Side-chain changes in a nanobody modelled against a Cleopatravirinae tail fiber protein

A tryptophan on a β-strand marks the binding site on this Cleopatravirinae tail fiber protein, whose sequence here may represent a single domain. The site extends across a neighboring strand to helices bearing both hydrophobic and charged side chains. The binder is a 114-residue nanobody (VHH). All structures and effects on binding described here are computed, and none comes from a laboratory measurement.

Target sequence: MISIDQVPVELSKAKGKLDNAKSDLSAFDLNAPVDKVKVFIDCIDGWVLVEHAVLRALLVDEVNKAQAAFDELDELNTLLNNTLNDALKGK

Starting nanobody: QVQLVESGGGLVQAEGSLRLSCLVSGDNFFFYVKGWYRQAPGKQREFVARIILLGKTNYADSVRGRFTISKDNSKKTLYLQMGSLQPEDTAVYYCRLEYDGDYWGQGTQVTVSS

Here is the predicted structure of the unmutated complex.
Amino acid sequence: MISIDQVPVELSKAKGKLDNAKSDLSAFDLNAPVDKVKVFIDCIDGWVLVEHAVLRALLVDEVNKAQAAFDELDELNTLLNNTLNDALKGK
Amino acid sequence: QVQLVESGGGLVQAEGSLRLSCLVSGDNFFFYVKGWYRQAPGKQREFVARIILLGKTNYADSVRGRFTISKDNSKKTLYLQMGSLQPEDTAVYYCRLEYDGDYWGQGTQVTVSS
């Protein structure tokens, strides 16, 4: 549960996660082999080959999820600031 | 060719915090399984934390909740944020990268005084 005074901090964290997800996708596009990519899987403690397109789709999904989380916090932060401004104007 | 340089170790009082860094040279930073290991005097090197592709993390039970592994692709740097440090965390900490080879840093000393 997030208190209202933590919203700016959580927004900053969400921005960092979004930037990292975008950077991961960019690095993948620059460097990944065209057919299959070797990926480590913790639960089997081993490496598996994953189709390039499948892994890319997972990375895009991470960007989309991080973007949605950031957008939600950004909207909440804006709403809180606007509410404060309205209260101050009413004085 | 891959080179790893750890930094950020030092002396800290119990309950204190440190942040370790591991700067990586080379083109394949994204693909590496990135990890931290530690070796206390007279003990075997032990796993501390790992971050794999898609940002998934895993921690040794002894550090879960107190340590956080993270990375920055643009700086090609792996981090270990260590909080609530105890004398038992005293060790040489090593970064490790694994993909097309198995690479270790030189280690950085962390000493936690009571």

Numbering is sequential along each chain, not by an antibody scheme. All changes are in the nanobody. Each mutant is made from, and compared with, the best design so far, called the incumbent.

Mutant 1. D27H+Y99R alters CDR1 Asp27, which has no steady target contact, and CDR3 Tyr99, which lies against target Lys38 and Trp47 and hydrogen-bonds to Lys38 through its own backbone. Predicted affinity is essentially unchanged. His27 stays unengaged, while Arg99 contacts the same target residues and bonds to the Lys38 backbone, suggesting that a long side chain can substitute for the ring.

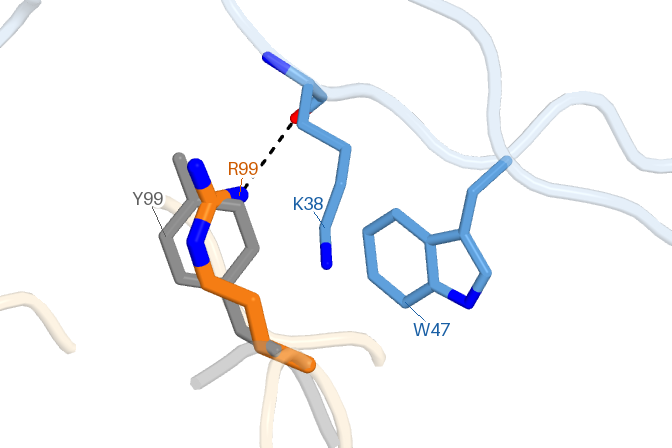
Y99R beside target Lys38 and Trp47, with the old side chain gray, the new one orange and target residues blue, as in all close-ups. These views use one predicted model apiece and draw its polar contacts as dashes; the text counts only contacts that most of the models share.

Mutant 2. K56R replaces a CDR2 lysine that makes no consistent contact with the target. Computed binding holds level. The arginine keeps the positive charge and likewise finds no partner.

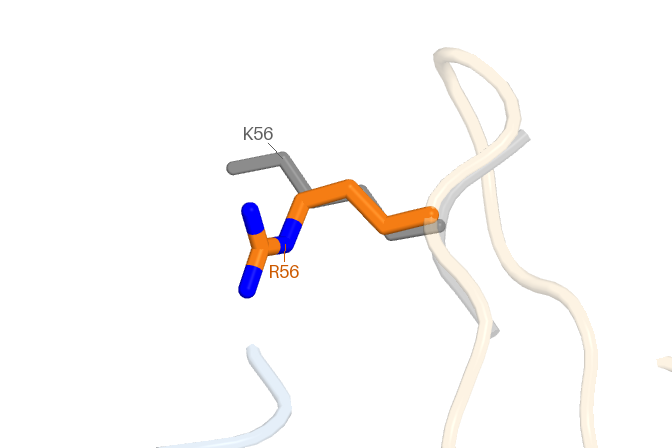
K56R, with no target residue near enough to be drawn.

Mutant 3. L53F enlarges a CDR2 leucine resting on target Val39 and Leu55. The predicted effect is neutral. Phe53 keeps both neighbors and reaches target Leu58, but the added hydrophobic contact apparently brings no net benefit.

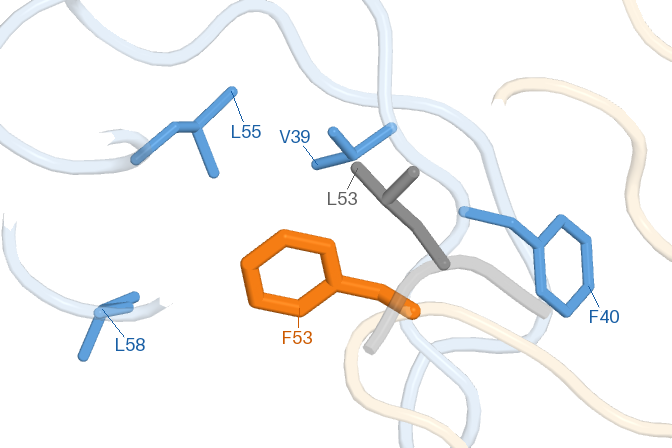
L53F with target Val39, Phe40, Leu55 and Leu58.

Mutant 4. L54S+E98L changes CDR2 Leu54, which sits against target Leu58 and Leu59, and CDR3 Glu98, which leans on target Trp47. The pair is predicted to weaken binding, and the complex cannot be modelled with confidence. A small polar serine would cover the target's leucines poorly, although the two changes are not separated.

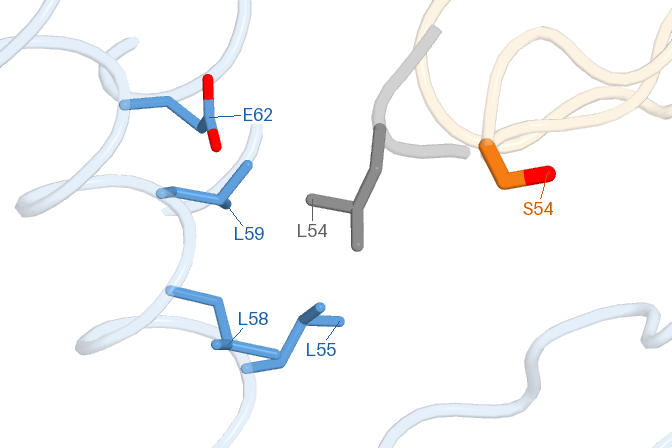
L54S with target Leu55, Leu58, Leu59 and Glu62.

Mutant 5. E98Y+Y99M replaces both CDR3 residues touching target Trp47, including the tyrosine that also holds target Lys38. Computed binding barely moves. Both new side chains meet Trp47; position 99 loses Lys38, which instead forms a salt bridge with nanobody Asp100. That exchange may compensate for the loss.

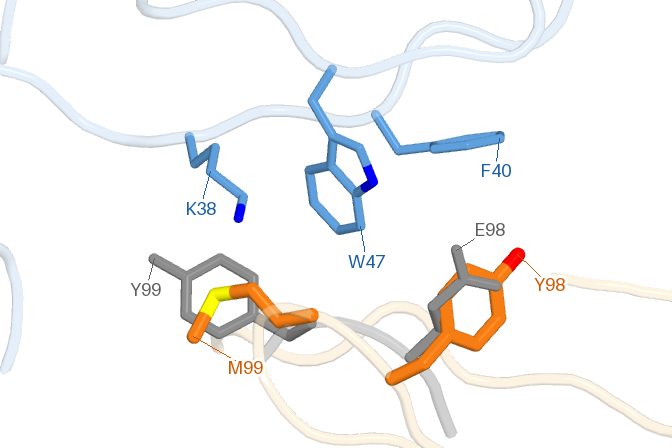
E98Y+Y99M with target Lys38, Phe40 and Trp47.

Mutant 6. I52F+Y99H changes CDR2 Ile52, which rests on target Phe40, along with Tyr99 at target Lys38 and Trp47. Predicted affinity falls, and the nanobody's placement becomes uncertain. Since position 99 has accepted arginine and methionine, crowding by a rigid ring at 52 is the likelier cause, though unproven.

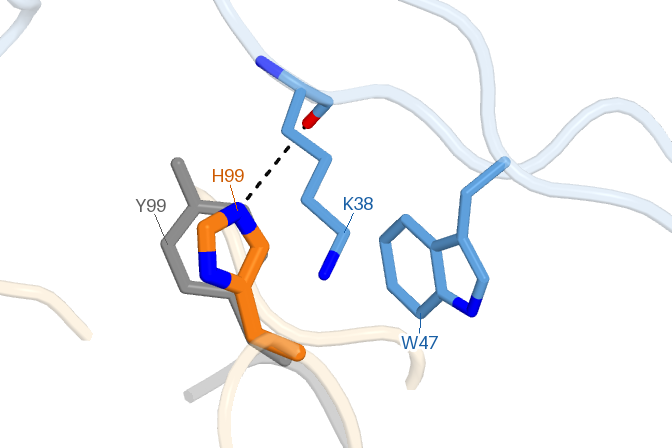
Y99H beside target Lys38 and Trp47.

Mutant 7. F30R+L54N alters CDR1 Phe30, which contacts target Asp24, Ala27, Phe28 and Leu59, and Leu54, next to target Leu58 and Leu59. Computed binding goes down sharply. No reliable arrangement emerges, plausibly because a charged and a polar side chain now face a largely hydrophobic helical surface.

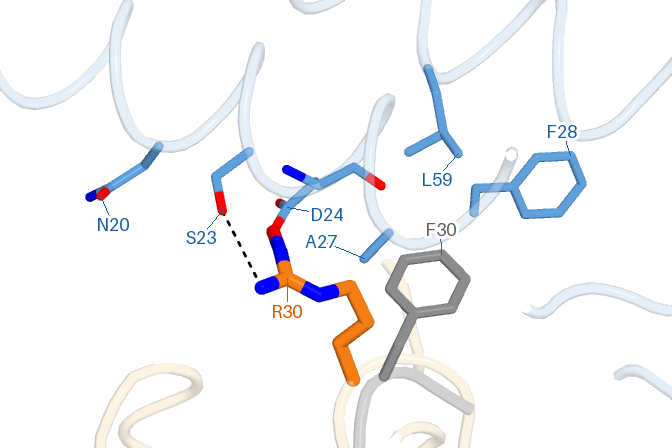
F30R with target Asn20, Ser23, Asp24, Ala27, Phe28 and Leu59.

Mutant 8. E98V removes the acidic side chain lying on target Trp47. Predicted affinity stays about the same. Valine keeps that contact, so the charge seems unnecessary, and position 54 becomes the stronger suspect in mutant 4.

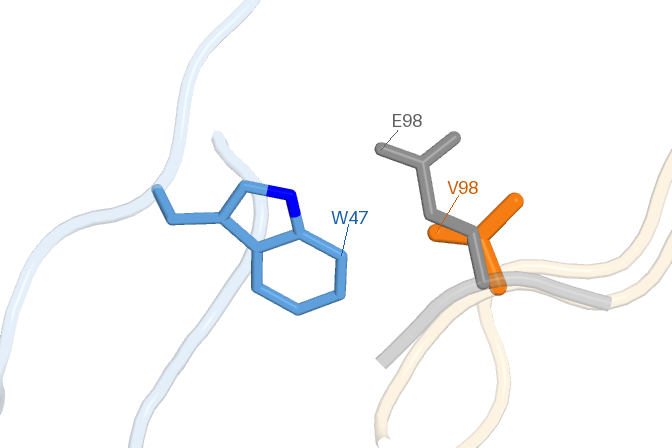
E98V beside target Trp47.

Mutant 9. L54K+N58L changes two CDR2 residues: Leu54, on target Leu58 and Leu59, and Asn58, beside target Asp42. The predicted effect is negative, with no dependable model of the complex. Either change could be responsible, since one brings a charge toward leucines and the other a hydrophobic group toward a carboxylate.

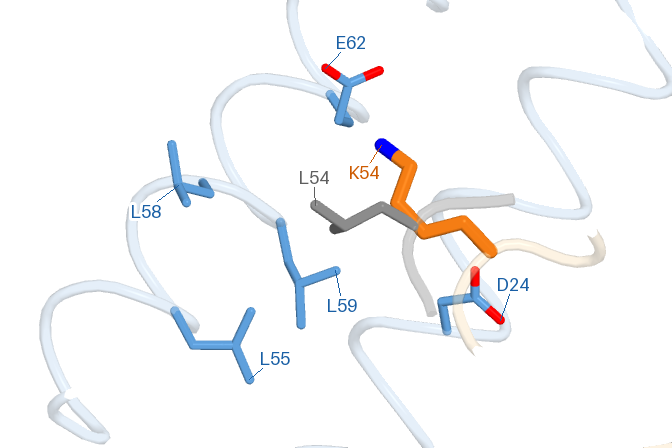
L54K with target Asp24, Leu55, Leu58, Leu59 and Glu62.

Mutant 10. V33A+I52A shortens CDR1 Val33, which touches target Phe40 and Trp47, and Ile52, also on Phe40. Computed binding is little affected. Ala33 still reaches both rings, Ala52 drops out of contact, and nanobody Phe31 picks up target Phe28. Isoleucine's contact therefore appears dispensable.

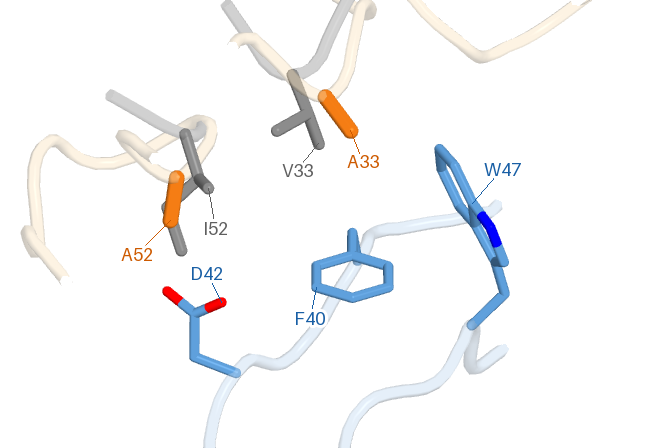
V33A+I52A with target Phe40, Asp42 and Trp47.

Mutant 11. R50G+L53K acts on CDR2, where Arg50 lies on target Phe40 and forms a salt bridge with target Asp42, and Leu53 meets target Val39 and Leu55. No clear shift in affinity is predicted. Gly50 contacts nothing steadily, Lys53 keeps only Val39, and nanobody residues 52 and 54 also shed contacts. The contacts do not explain why these losses cost so little.

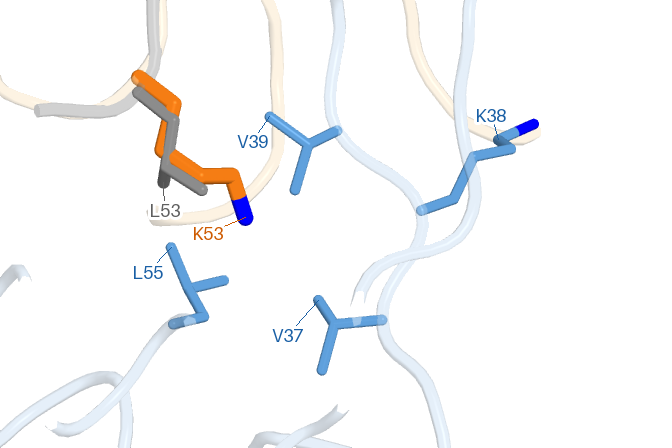
L53K with target Val37, Lys38, Val39 and Leu55.

Mutant 12. F31Y+G55N changes CDR1 Phe31, which lies on target Asn31 and Ala32, and CDR2 Gly55, which has no steady partner. Predicted affinity rises, and this mutant becomes the incumbent. Tyr31 contacts target Phe28, Asn31 and Val37, while Asn55 hydrogen-bonds to target Asp24; nanobody Leu54 shifts away from target Leu58. Better seating of the ring, the added polar bond, or both could account for the gain.

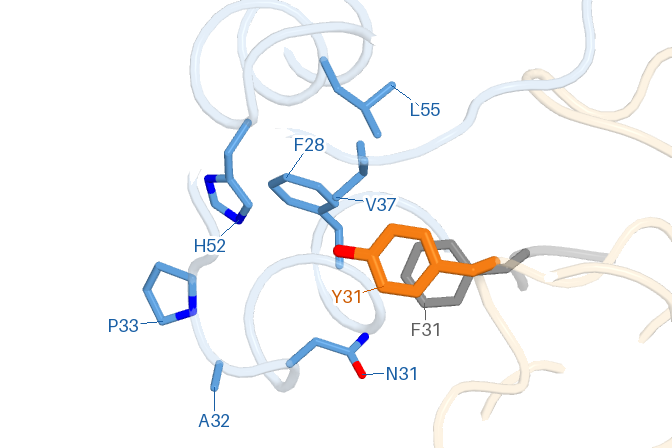
F31Y with target Phe28, Asn31, Ala32, Pro33, Val37, His52 and Leu55.

Mutant 13. E98V again replaces the glutamate on target Trp47, now alongside Tyr31 and Asn55. The predicted effect is negligible. Val98 preserves the contact, consistent with a position that accepts quite different side chains against the indole ring.

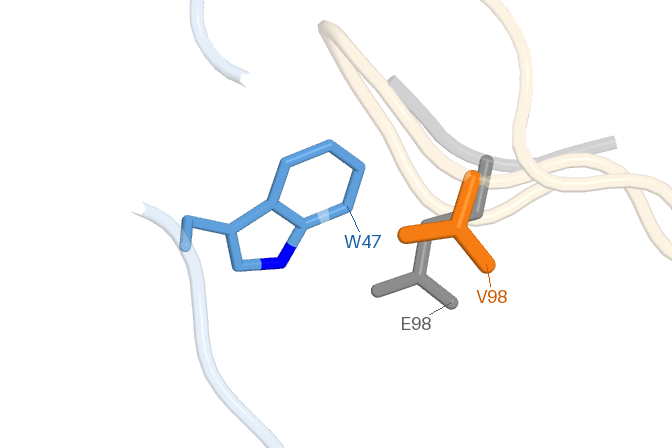
E98V next to target Trp47.

Mutant 14. F30Y+L54G adds a hydroxyl to Phe30, on target Asp24, Ala27, Phe28 and Leu59, and removes the side chain of Leu54, now beside target Glu62. The combination is predicted to weaken binding greatly, leaving the docking unresolved. The hydroxyl may fit poorly, or glycine may loosen CDR2 and leave a gap; the effects cannot be disentangled.

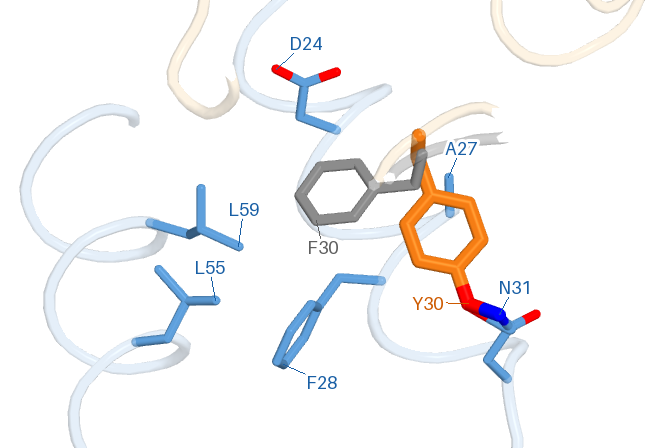
F30Y with target Asp24, Ala27, Phe28, Asn31, Leu55 and Leu59.

Mutant 15. I52F+N55G changes Ile52, now touching target Phe40 and Asp42, and reverts Asn55, which bonds to target Asp24. Predicted affinity falls steeply, and no trustworthy structure results. Glycine cannot supply the side-chain hydrogen bond, and Phe52, shared with mutant 6, may again be too bulky.

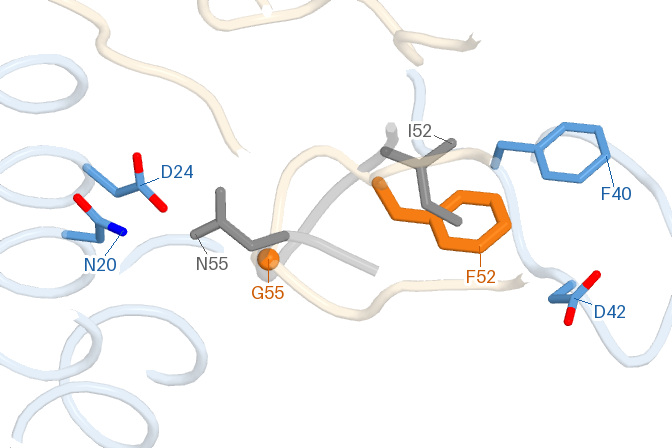
I52F+N55G with target Asn20, Asp24, Phe40 and Asp42.

Mutant 16. F30L exchanges the ring against target Asp24, Ala27, Phe28 and Leu59 for a smaller aliphatic group. Computed binding goes up, and the change is carried forward. Leu30 gives up only Leu59, and nanobody Tyr31 gains a hydrogen bond to target Asn31. Leucine probably stays hydrophobic enough while letting CDR1 settle more comfortably.

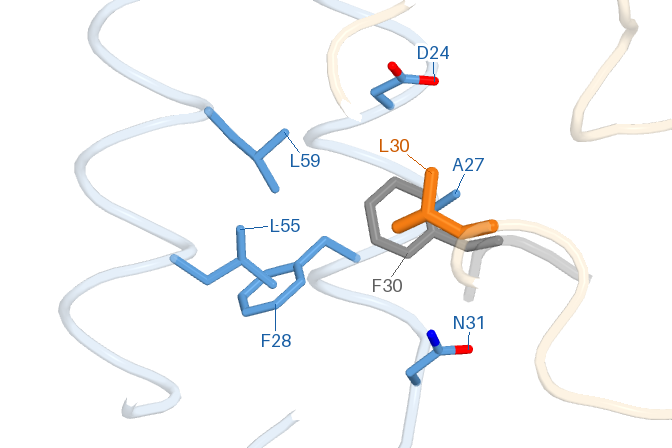
F30L with target Asp24, Ala27, Phe28, Asn31, Leu55 and Leu59.

Mutant 17. K56R is applied to the Leu30 incumbent, where Lys56 still lacks a steady target contact. Computed binding remains where it was. Arg56 is also unengaged, so the change alone offers no evident advantage.

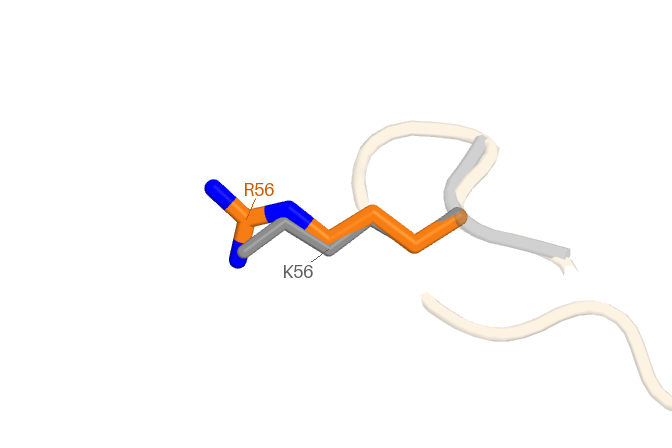
K56R, with no target residue close enough to show.

Mutant 18. I52K+K56R replaces Ile52, on target Phe40 and Asp42, together with the unpartnered Lys56. The predicted effect is positive, and both changes enter the incumbent. Lys52 lies along Phe40 and forms a salt bridge with Asp42, while Arg56 hydrogen-bonds to the Phe40 backbone. Nanobody Asn55 reaches target Lys17, although Tyr31 loses its bond to target Asn31. Because K56R alone is neutral, lysine's flexible stem and charged tip probably matter, perhaps in cooperation with the arginine.

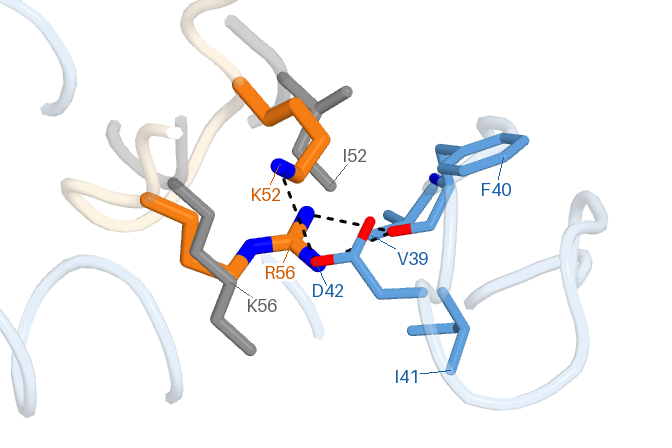
I52K+K56R with target Val39, Phe40, Ile41 and Asp42.

Mutant 19. L30D puts a carboxylate in place of the leucine on target Asp24, Ala27 and Phe28. Computed binding goes down by a large margin. Asp30 keeps Ala27 and bonds to target Asn31 but loses Asp24 and Phe28, and nanobody Asn55 trades target Lys17 and Asn20 for Asp24. Lost hydrophobic contact and repulsion from Asp24 are likely explanations.

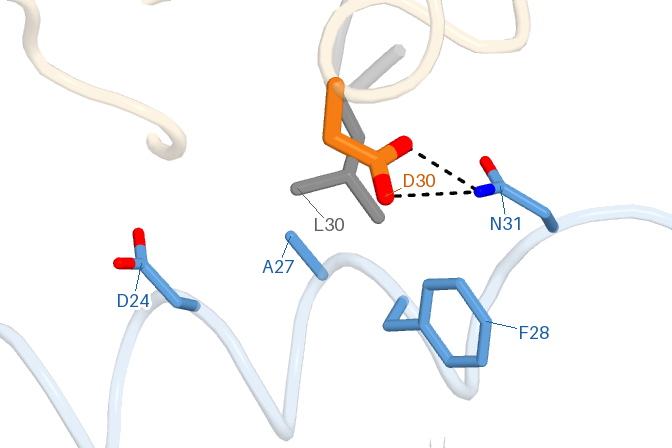
L30D with target Asp24, Ala27, Phe28 and Asn31.

The best design overall is mutant 18, which carries F30L+F31Y+I52K+G55N+K56R. It is predicted to bind far more strongly than the starting nanobody, and its interface is modelled with confidence.

Final nanobody: QVQLVESGGGLVQAEGSLRLSCLVSGDNFLYYVKGWYRQAPGKQREFVARIKLLNRTNYADSVRGRFTISKDNSKKTLYLQMGSLQPEDTAVYYCRLEYDGDYWGQGTQVTVSS

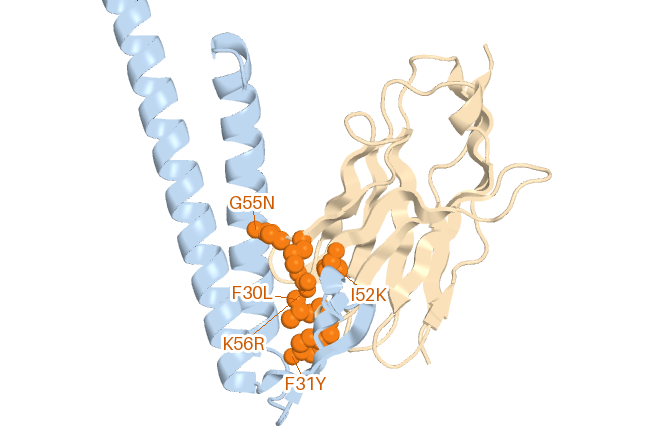
The final complex, with the target pale blue, the nanobody pale orange and side chains that differ from the start as orange spheres.

On the target's helices, the predictions favor hydrophobic contact bordered by hydrogen bonds. Nanobody position 30, against target Ala27 and Phe28, does best with leucine, and Leu54 covers target Leu58 and Leu59. Tyr31, on target Phe28 and Val37, is favored together with Asn55, which bonds to target Asn20, Glu62 and the Lys17 backbone. Framework Lys71 and Asn73 engage target Asp24, though neither is varied here.

On the strands, the predictions favor Lys52 paired with Arg56, matching the ring and backbone of target Phe40 and the charge of target Asp42. Nanobody Val33 and Tyr99 cover target Trp47, and Tyr99 also holds target Lys38. Positions 33, 50, 53, 98 and 99 tolerate some substitution without a predicted gain.

The clearest thing to avoid is aspartate at nanobody position 30. The predictions also disfavor arginine or tyrosine there, phenylalanine at 52, and polar residues or glycine at 54, although each of these appears only alongside another change.